Engineer: The target is the divalent cation tolerance protein CutA from an unclassified Pseudonocardia, possibly just one domain of it: MTLWEVSTATPTESDARALARSAVQAGLAAGAQVEGPVGSVFVHQGEYGEGQEWRVSLMTSEARRVALQGHLVECHVWENPQVTWRELGASDGCADWVERVTRAD

The starting binder is a nanobody, numbered sequentially rather than by an antibody scheme: QVQLVETGGGLVQPGGSLRLSCAASGFIFGARRLGWARQVPGKGLEWVSYISGDGKTYYQDSVKGRFTISRDNAKSTVYLQMNSLKPEDTAVYYCATIKLNRRGRPTIDSWGQGTQVTVSS

The two are predicted to dock like this:
Amino acid sequence: MTLWEVSTATPTESDARALARSAVQAGLAAGAQVEGPVGSVFVHQGEYGEGQEWRVSLMTSEARRVALQGHLVECHVWENPQVTWRELGASDGCADWVERVTRAD
Amino acid sequence: QVQLVETGGGLVQPGGSLRLSCAASGFIFGARRLGWARQVPGKGLEWVSYISGDGKTYYQDSVKGRFTISRDNAKSTVYLQMNSLKPEDTAVYYCATIKLNRRGRPTIDSWGQGTQVTVSS
């Protein structure tokens, strides 16, 4: 049983909350946290930039990870958002909860 | 799959008005930025206006004050009211999903088949 944290970031808190809400309501994530503001630095099309972002961290199952990643890309404000993921260790109760609430059927 | 179907184009005299409609399906309507792009003869595709899921509206400078975008979430429909039309507004108008680049500039993500708007005497 493999659990995942899938992460992205948005330029506003309201965008972050909208992504979190839509993913959880669609059953693609069991829960999400919105964190920010955080400072960001980046290069875009050869130019350095700085700004503020709000991170979104979403907890999901192996069964829904790819669907969640696609949902985040499709609904994201940016055309090419960073969407990253890492495997989680979790307590048995947490793992059971995530599996149950993200079941496809 | 995103499907966007435009209606309401036509021939109109300068100073006239048209109302474009876009029926949208295949996605969570309230979660996406929707808008309009146009292809003016001899130019590339450019954004015109978009509306966020929460109803905030955005316009390119050349159409501010003349065009009004709105959405009806119950009907999954986006509208563009175009007033005080000018010959320069002649283009194929596309309903589109809108993304932003990192600098906040809108880009056209998906679009429909388009509807012709012609402003001519």
């Amino acid at each position: 049983m493999t659990l995942w944290e899938v992460s992205t970031a948005t330029p506003t808190e309201s965008d972050a909350r909208a992504l979190a809400r839509s993913a959880v309501q669609a059953g693609l994530a069991a829960g999400a946290q919105v964190e920010g503001p955080v400072g960001s630095v980046f290069v875009h099309q050869g130019e350095y930039g700085e700004g503020q972002e709000w991170r979104v961290s979403l907890m999901t199952s192996e069964a829904r990870r790819v669907a969640l990643q696609g949902h985040l890309v499709e609904c994201h404000v940016w055309e090419n958002p960073q969407v990253t993921w890492r495997e989680l260790g979790a307590s048995d109760g947490c793992a059971d909860w995530v599996e149950r609430v993200t079941r496809a059927d | 799959q995103v499907q966007l179907v435009e209606t309401g184009g036509g021939l109109v005299q300068p100073g006239g008005s048209l109302r474009l409609s876009c029926a949208a399906s295949g996605f969570i309507f309230g979660a996406r930025r929707l808008g309009w792009a146009r292809q003016v003869p001899g130019k590339g595709l450019e954004w015109v206006s978009y509306i966020s899921g929460d109803g905030k509206t955005y316009y390119q400078d050349s159409v501010k004050g003349r065009f009004t975008i709105s959405r009806d979430n119950a009907k999954s429909t986006v509208y563009l009211q175009m007033n005080s039309l000018k010959p320069e507004d002649t283009a194929v108008y596309y309903c589109a999903t809108i993304k932003l680049n990192r600098r906040g500039r809108p880009t056209i993500d998906s679009w429909g088949q388009g509807t012709q708007v012609t402003v001519s005497s």

How does it sit?

Analyst: The prediction cannot place it on the target with any confidence. All structures and binding effects here are computed estimates, untested by experiment.

Engineer: The first step is K99Y, in the binder's CDR3. What happens?

Analyst: The predicted effect is negative. A flexible, positively charged side chain becomes an aromatic one, but neither version has a dependable pose, so contacts cannot explain the result. The starting design remains the incumbent.

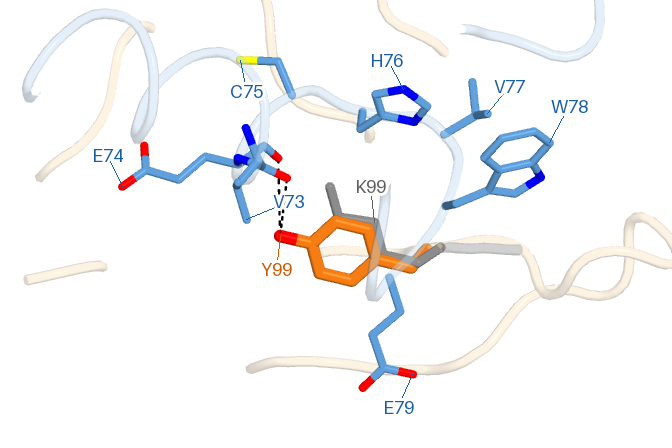
Close-up of K99Y near target residues V73 to E79, with the old side chain gray, the new one orange and the target blue. In every panel, a dashed line is a polar contact in that particular model; the text counts only contacts that most of the models share.

Engineer: What about I28V and R33P in CDR1, with L100V in CDR3?

Analyst: That is a poorer predicted binder, and all three are dropped. The valines shorten hydrophobic side chains and proline constrains the backbone, but with the placement still uncertain, no single change can be blamed.

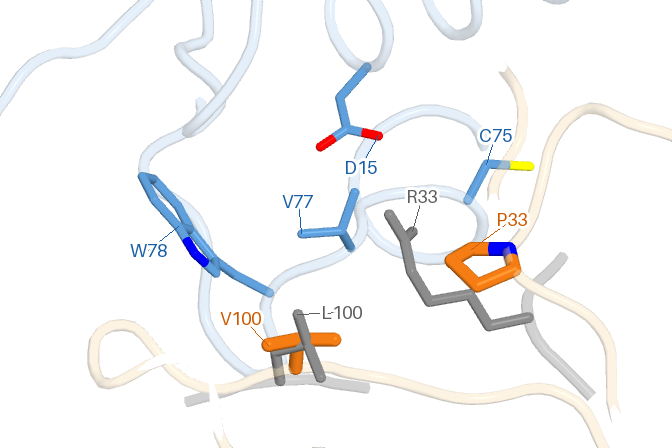
Close-up of L100V and R33P with target residues D15, C75, V77 and W78.

Engineer: And R33Y with R103F?

Analyst: The pair is predicted to be beneficial and gives a new incumbent, now with a defined pose. In CDR1, Y33 hydrogen-bonds to the target's helical D15 and lies against both D15 and V77. In CDR3, F103 rests on the target's strand residues F42, H44, E47 and G49. Rings offer broad, rigid surfaces that plausibly suit these patches, though the two changes share the credit.

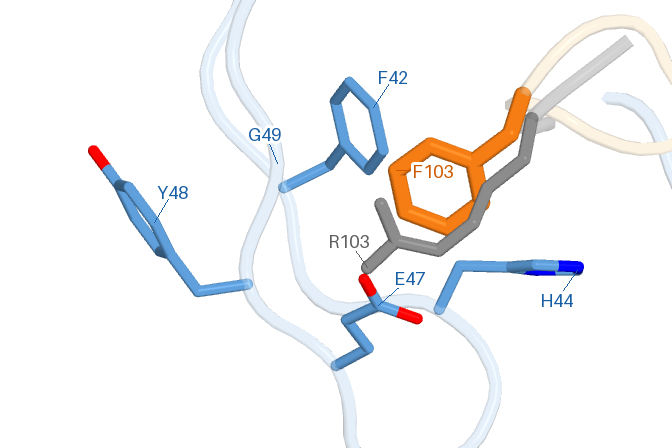
Close-up of R103F with target residues F42, H44, E47, Y48 and G49.

Engineer: Next, N101D in CDR3.

Analyst: It is predicted to be neutral, so it is not kept. Asparagine only grazes the target's H44 and W78, while the similarly sized aspartate packs against H44. The added charge seems to matter little at this marginal contact.

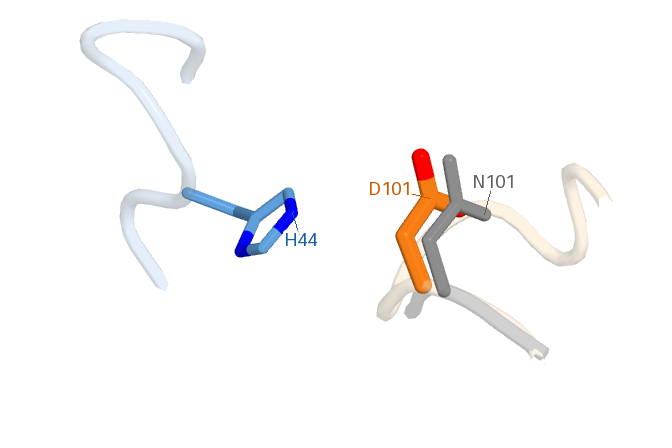
Close-up of N101D with target residue H44.

Engineer: How does I28T fare?

Analyst: Predicted binding is essentially unchanged, and I28 stays. Isoleucine leans on the target's C75, and threonine reaches both C75 and H71 in the same helix. Both branch at the beta carbon, which may be enough to preserve the fit.

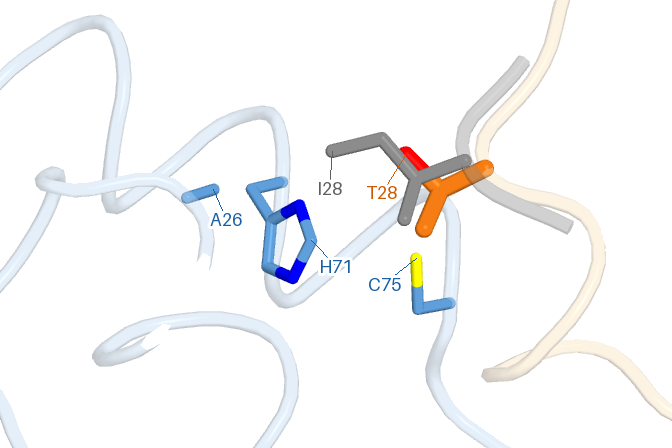
Close-up of I28T with target residues A26, H71 and C75.

Engineer: Now L34M in CDR1, with G104N and T107I in CDR3.

Analyst: The calculation favors this set, and it becomes the incumbent. Glycine 104 has no lasting contact, whereas asparagine hydrogen-bonds to the target's W78. I107 still packs against the target's E79 but gives up threonine's hydrogen bond to it. Position 34 stays out of the interface, and the binder's A31 and R32 come away from the target's C75. The new bond to W78 could explain the gain, but nothing isolates it.

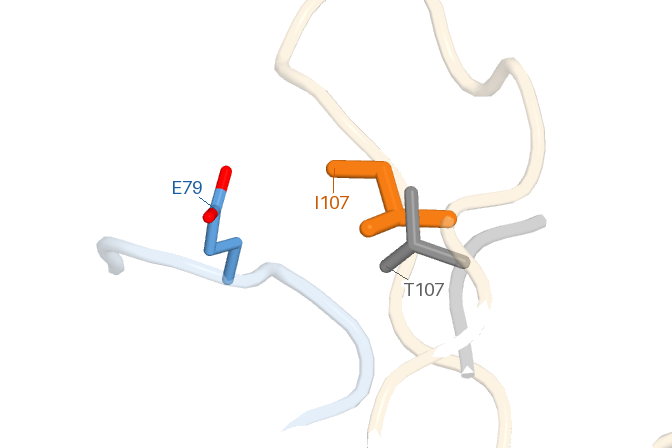
Close-up of T107I with target residue E79.

Engineer: What do Y33M and I107Y do together?

Analyst: The variant is predicted to bind more weakly and is set aside. Methionine keeps the contact with the target's V77 but, lacking tyrosine's ring and hydroxyl, loses both the packing and the hydrogen bond at D15. Y107 packs on E79 as isoleucine does. The binder's A31 regains C75, while R32 loses its salt bridge to the target's E74. Losing D15 is a plausible cost, although Y107 may contribute.

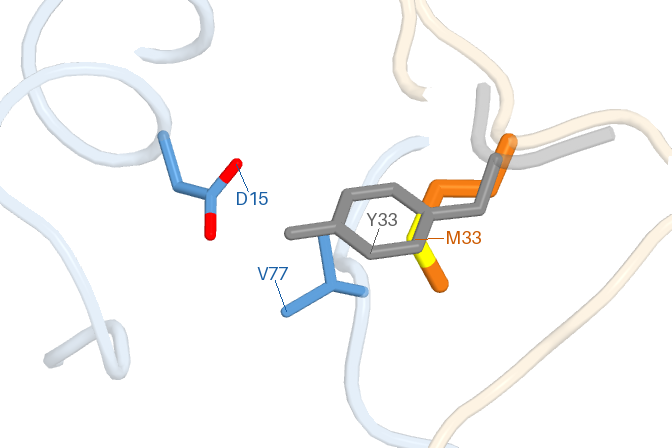
Close-up of Y33M with target residues D15 and V77.

Engineer: Take R32L by itself, in CDR1.

Analyst: The calculation shows no real preference, so arginine stays. The salt bridge to the target's E74 disappears, leucine merely brushes C75, and the binder's L100 stops packing against V77. That suggests the bridge is worth little, as is common where water competes for the charges.

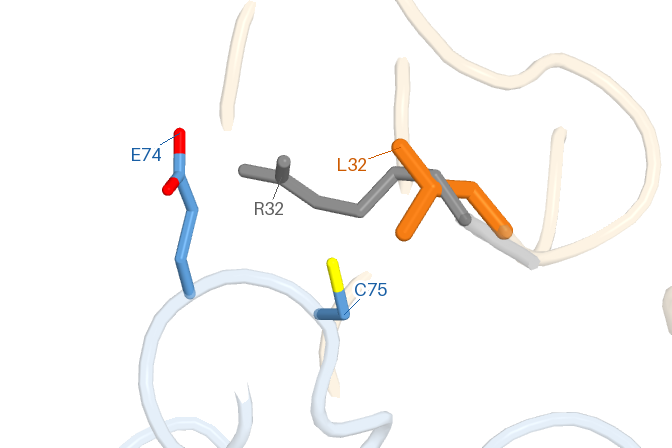
Close-up of R32L with target residues E74 and C75.

Engineer: And I28V alone?

Analyst: Its predicted effect is negligible, and the incumbent stands. Valine meets the target's C75 just as isoleucine does. Together with the threonine result, this suggests that isoleucine's extra carbon adds little.

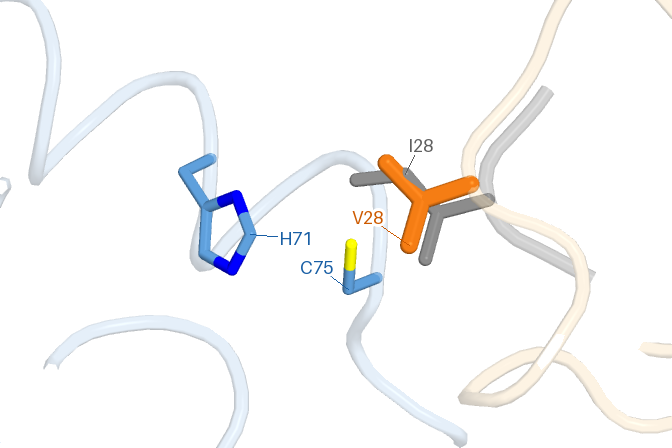
Close-up of I28V with target residues H71 and C75.

Engineer: Next come D54S in CDR2, and R102T and F103L in CDR3.

Analyst: They are predicted to be strongly deleterious and are discarded. The variant no longer has a reliable pose. In the incumbent, D54 hydrogen-bonds to the target's S14, R102 lies across F42, H44 and W78 while forming a salt bridge with E53, and F103 covers F42, H44 and E47 through G49. Shrinking all three probably removes too much support at once, but their shares are unknown.

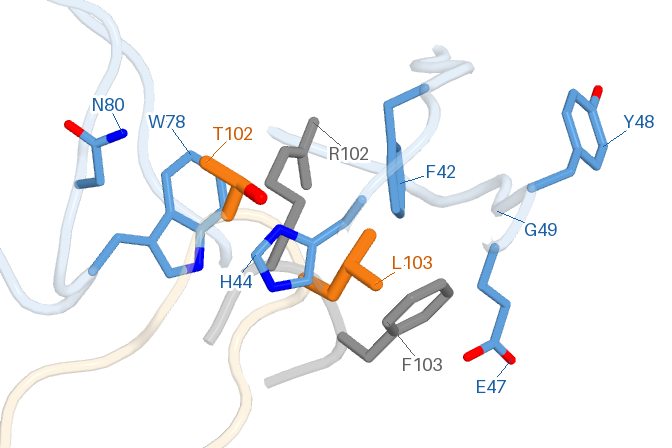
Close-up of R102T and F103L, with the variant laid onto the earlier design's pose, beside target residues F42, H44, E47, Y48, G49 and W78.

Engineer: What about F103H?

Analyst: This one is predicted to bind about equally well, and phenylalanine is retained. Histidine keeps the packing on the target's F42, H44 and E47 but loses Y48 and G49. It adds a hydrogen bond to the E47 backbone, and the binder's R105 gains a salt bridge with E47. A smaller, polar ring apparently makes up for lost surface with polar contacts.

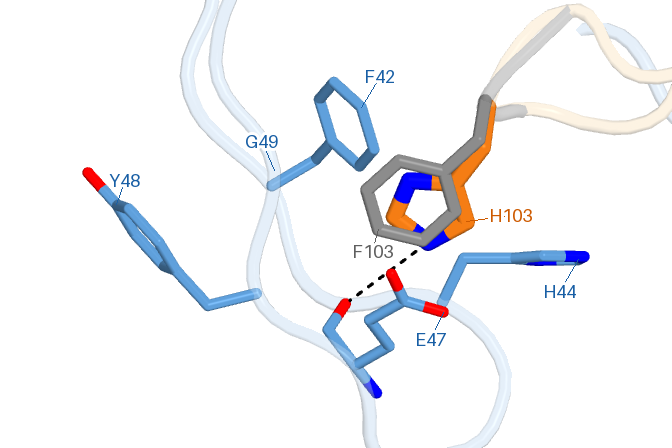
Close-up of F103H with target residues F42, H44, E47, Y48 and G49.

Engineer: Then F27N and R32S in CDR1, with R102Y.

Analyst: That is a much poorer predicted binder, so none is carried forward. Y102 still packs on the target's F42, H44 and W78, but trades the E53 salt bridge for hydrogen bonds to the backbone of N80 and Q82. S32 loses E74, and position 27 has no steady contact either way. Since R32L gives up E74 harmlessly, the lost charge at 102 is the likelier suspect. F27 may also support the shape of CDR1, which target contacts would not reveal.

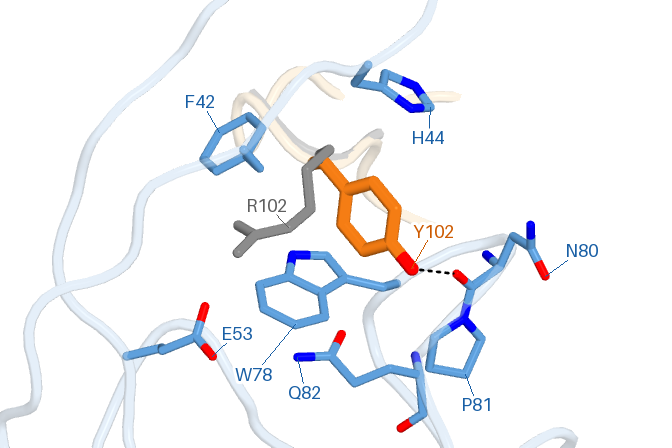
Close-up of R102Y with target residues F42, H44, E53, W78, N80 and Q82.

Engineer: How about R32V, K99M and N101L?

Analyst: The calculation heavily disfavors them, and the incumbent holds. The pose becomes uncertain. R32 normally pairs with the target's E74, and N101 just skims H44 and W78. K99 does more, hydrogen-bonding to the backbone of V73, E74 and H76 and packing along W78 and E79. Lysine's ammonium group suits the carbonyls exposed at the end of a helix, and methionine cannot donate those bonds. That is my leading inference, though the other changes may add to the damage.

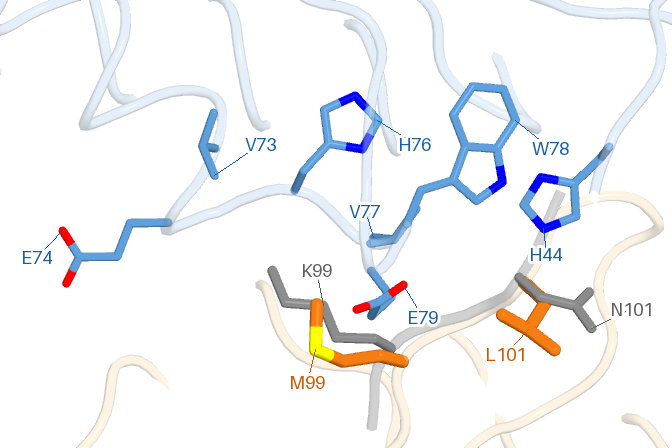
Close-up of K99M and N101L with target residues H44, V73, E74, H76, W78 and E79.

Engineer: What comes of Y33R with F103T?

Analyst: The predicted effect is sharply negative, and both are rejected. Arginine, the original residue at 33, forms a salt bridge with the target's D15 and still packs on V77. Threonine, however, leaves only a glancing touch on H44 where phenylalanine covers a broad patch. The missing ring at 103 probably matters most, which fits the tolerance for histidine, but a cost from R33 cannot be excluded.

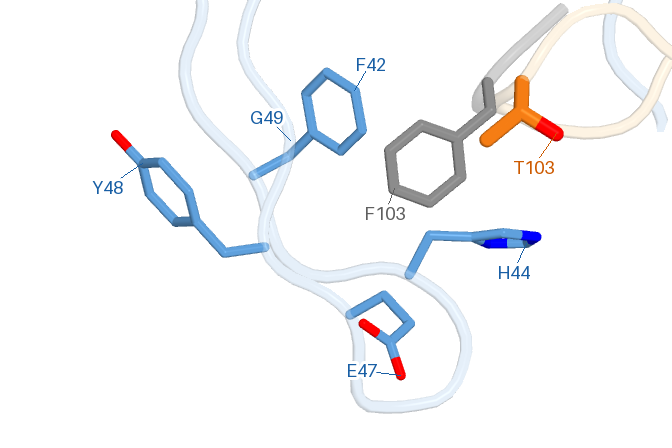
Close-up of F103T with target residues F42, H44, E47, Y48 and G49.

Engineer: Now A31V, in CDR1.

Analyst: It is predicted to bind more tightly and takes over as the incumbent. Alanine has no persistent contact, while valine packs against the target's A18 and C75, and the binder's R32 also settles against C75. The gain belongs to this change alone, probably because the added methyl groups fill a small nonpolar space between helices.

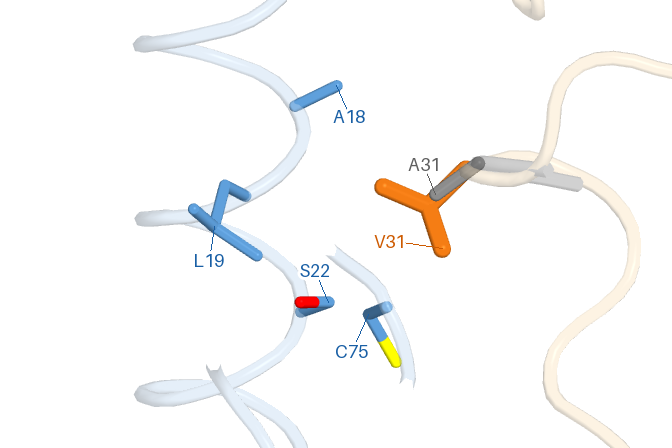
Close-up of A31V with target residues A18, L19, S22 and C75.

Engineer: And G53S in CDR2, with N101D and I108L in CDR3?

Analyst: The result is a better predicted binder, and all three are kept. The binder's S53 lightly touches the target's D15 and A18, where glycine has no steady contact. D101 grazes H44 and W78 as asparagine does, and position 108 stays off the target. N101D is neutral alone in an earlier background, which points tentatively to the other two, but the contacts do not really explain the gain.

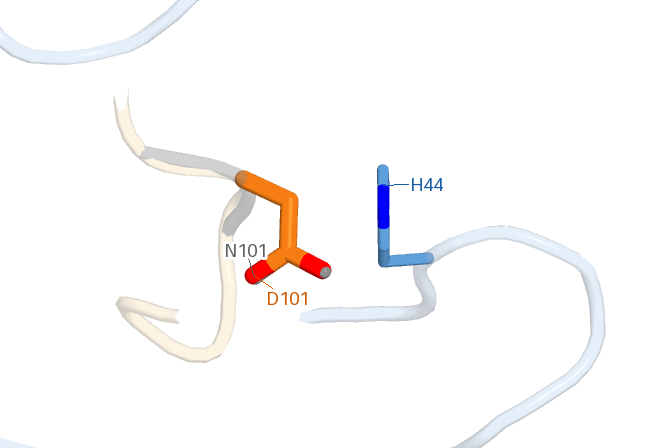
Close-up of N101D with target residue H44.

Engineer: Which design is best overall?

Analyst: This last one, a far better predicted binder than the start, with a confidently modeled interface. It carries A31V, R33Y, L34M, G53S, N101D, R103F, G104N, T107I and I108L: QVQLVETGGGLVQPGGSLRLSCAASGFIFGVRYMGWARQVPGKGLEWVSYISSDGKTYYQDSVKGRFTISRDNAKSTVYLQMNSLKPEDTAVYYCATIKLDRFNRPILDSWGQGTQVTVSS

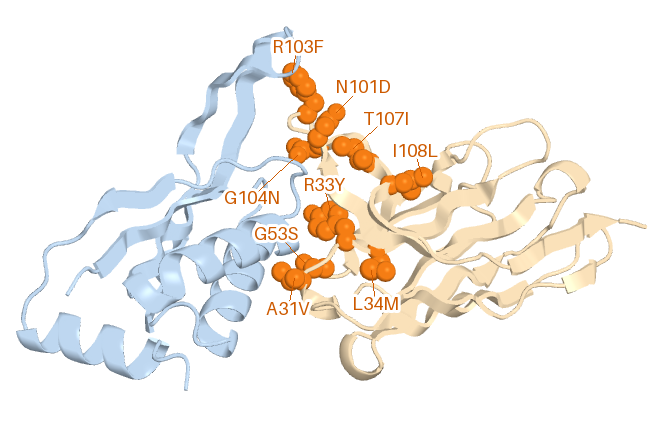
The whole final complex, with the target pale blue, the binder pale orange and side chains that differ from the start as orange spheres.

Engineer: So what does this target want from a binder?

Analyst: The predictions favor a CDR3 that spans the target's strands and the loop from H76 to E79. That means a ring at binder position 103, phenylalanine or histidine, over F42 and H44, and arginine at 102 reaching E53. Lysine at 99 bonds to the backbone at the helix end, L100 pairs backbone to backbone with V77 and E79, N104 bonds to W78, and I107 rests on E79.

On the helical side, they favor a small branched hydrophobe at 31 against A18 and C75, tyrosine at 33 on D15 and V77, and D54 bonding to S14. Binder positions 28, 32 and 101 tolerate the single changes tried. The calculation disfavors designs that lose the ring at 103, the positive charge at 99 or 102, or tyrosine at 33, though most of that evidence comes from combined changes.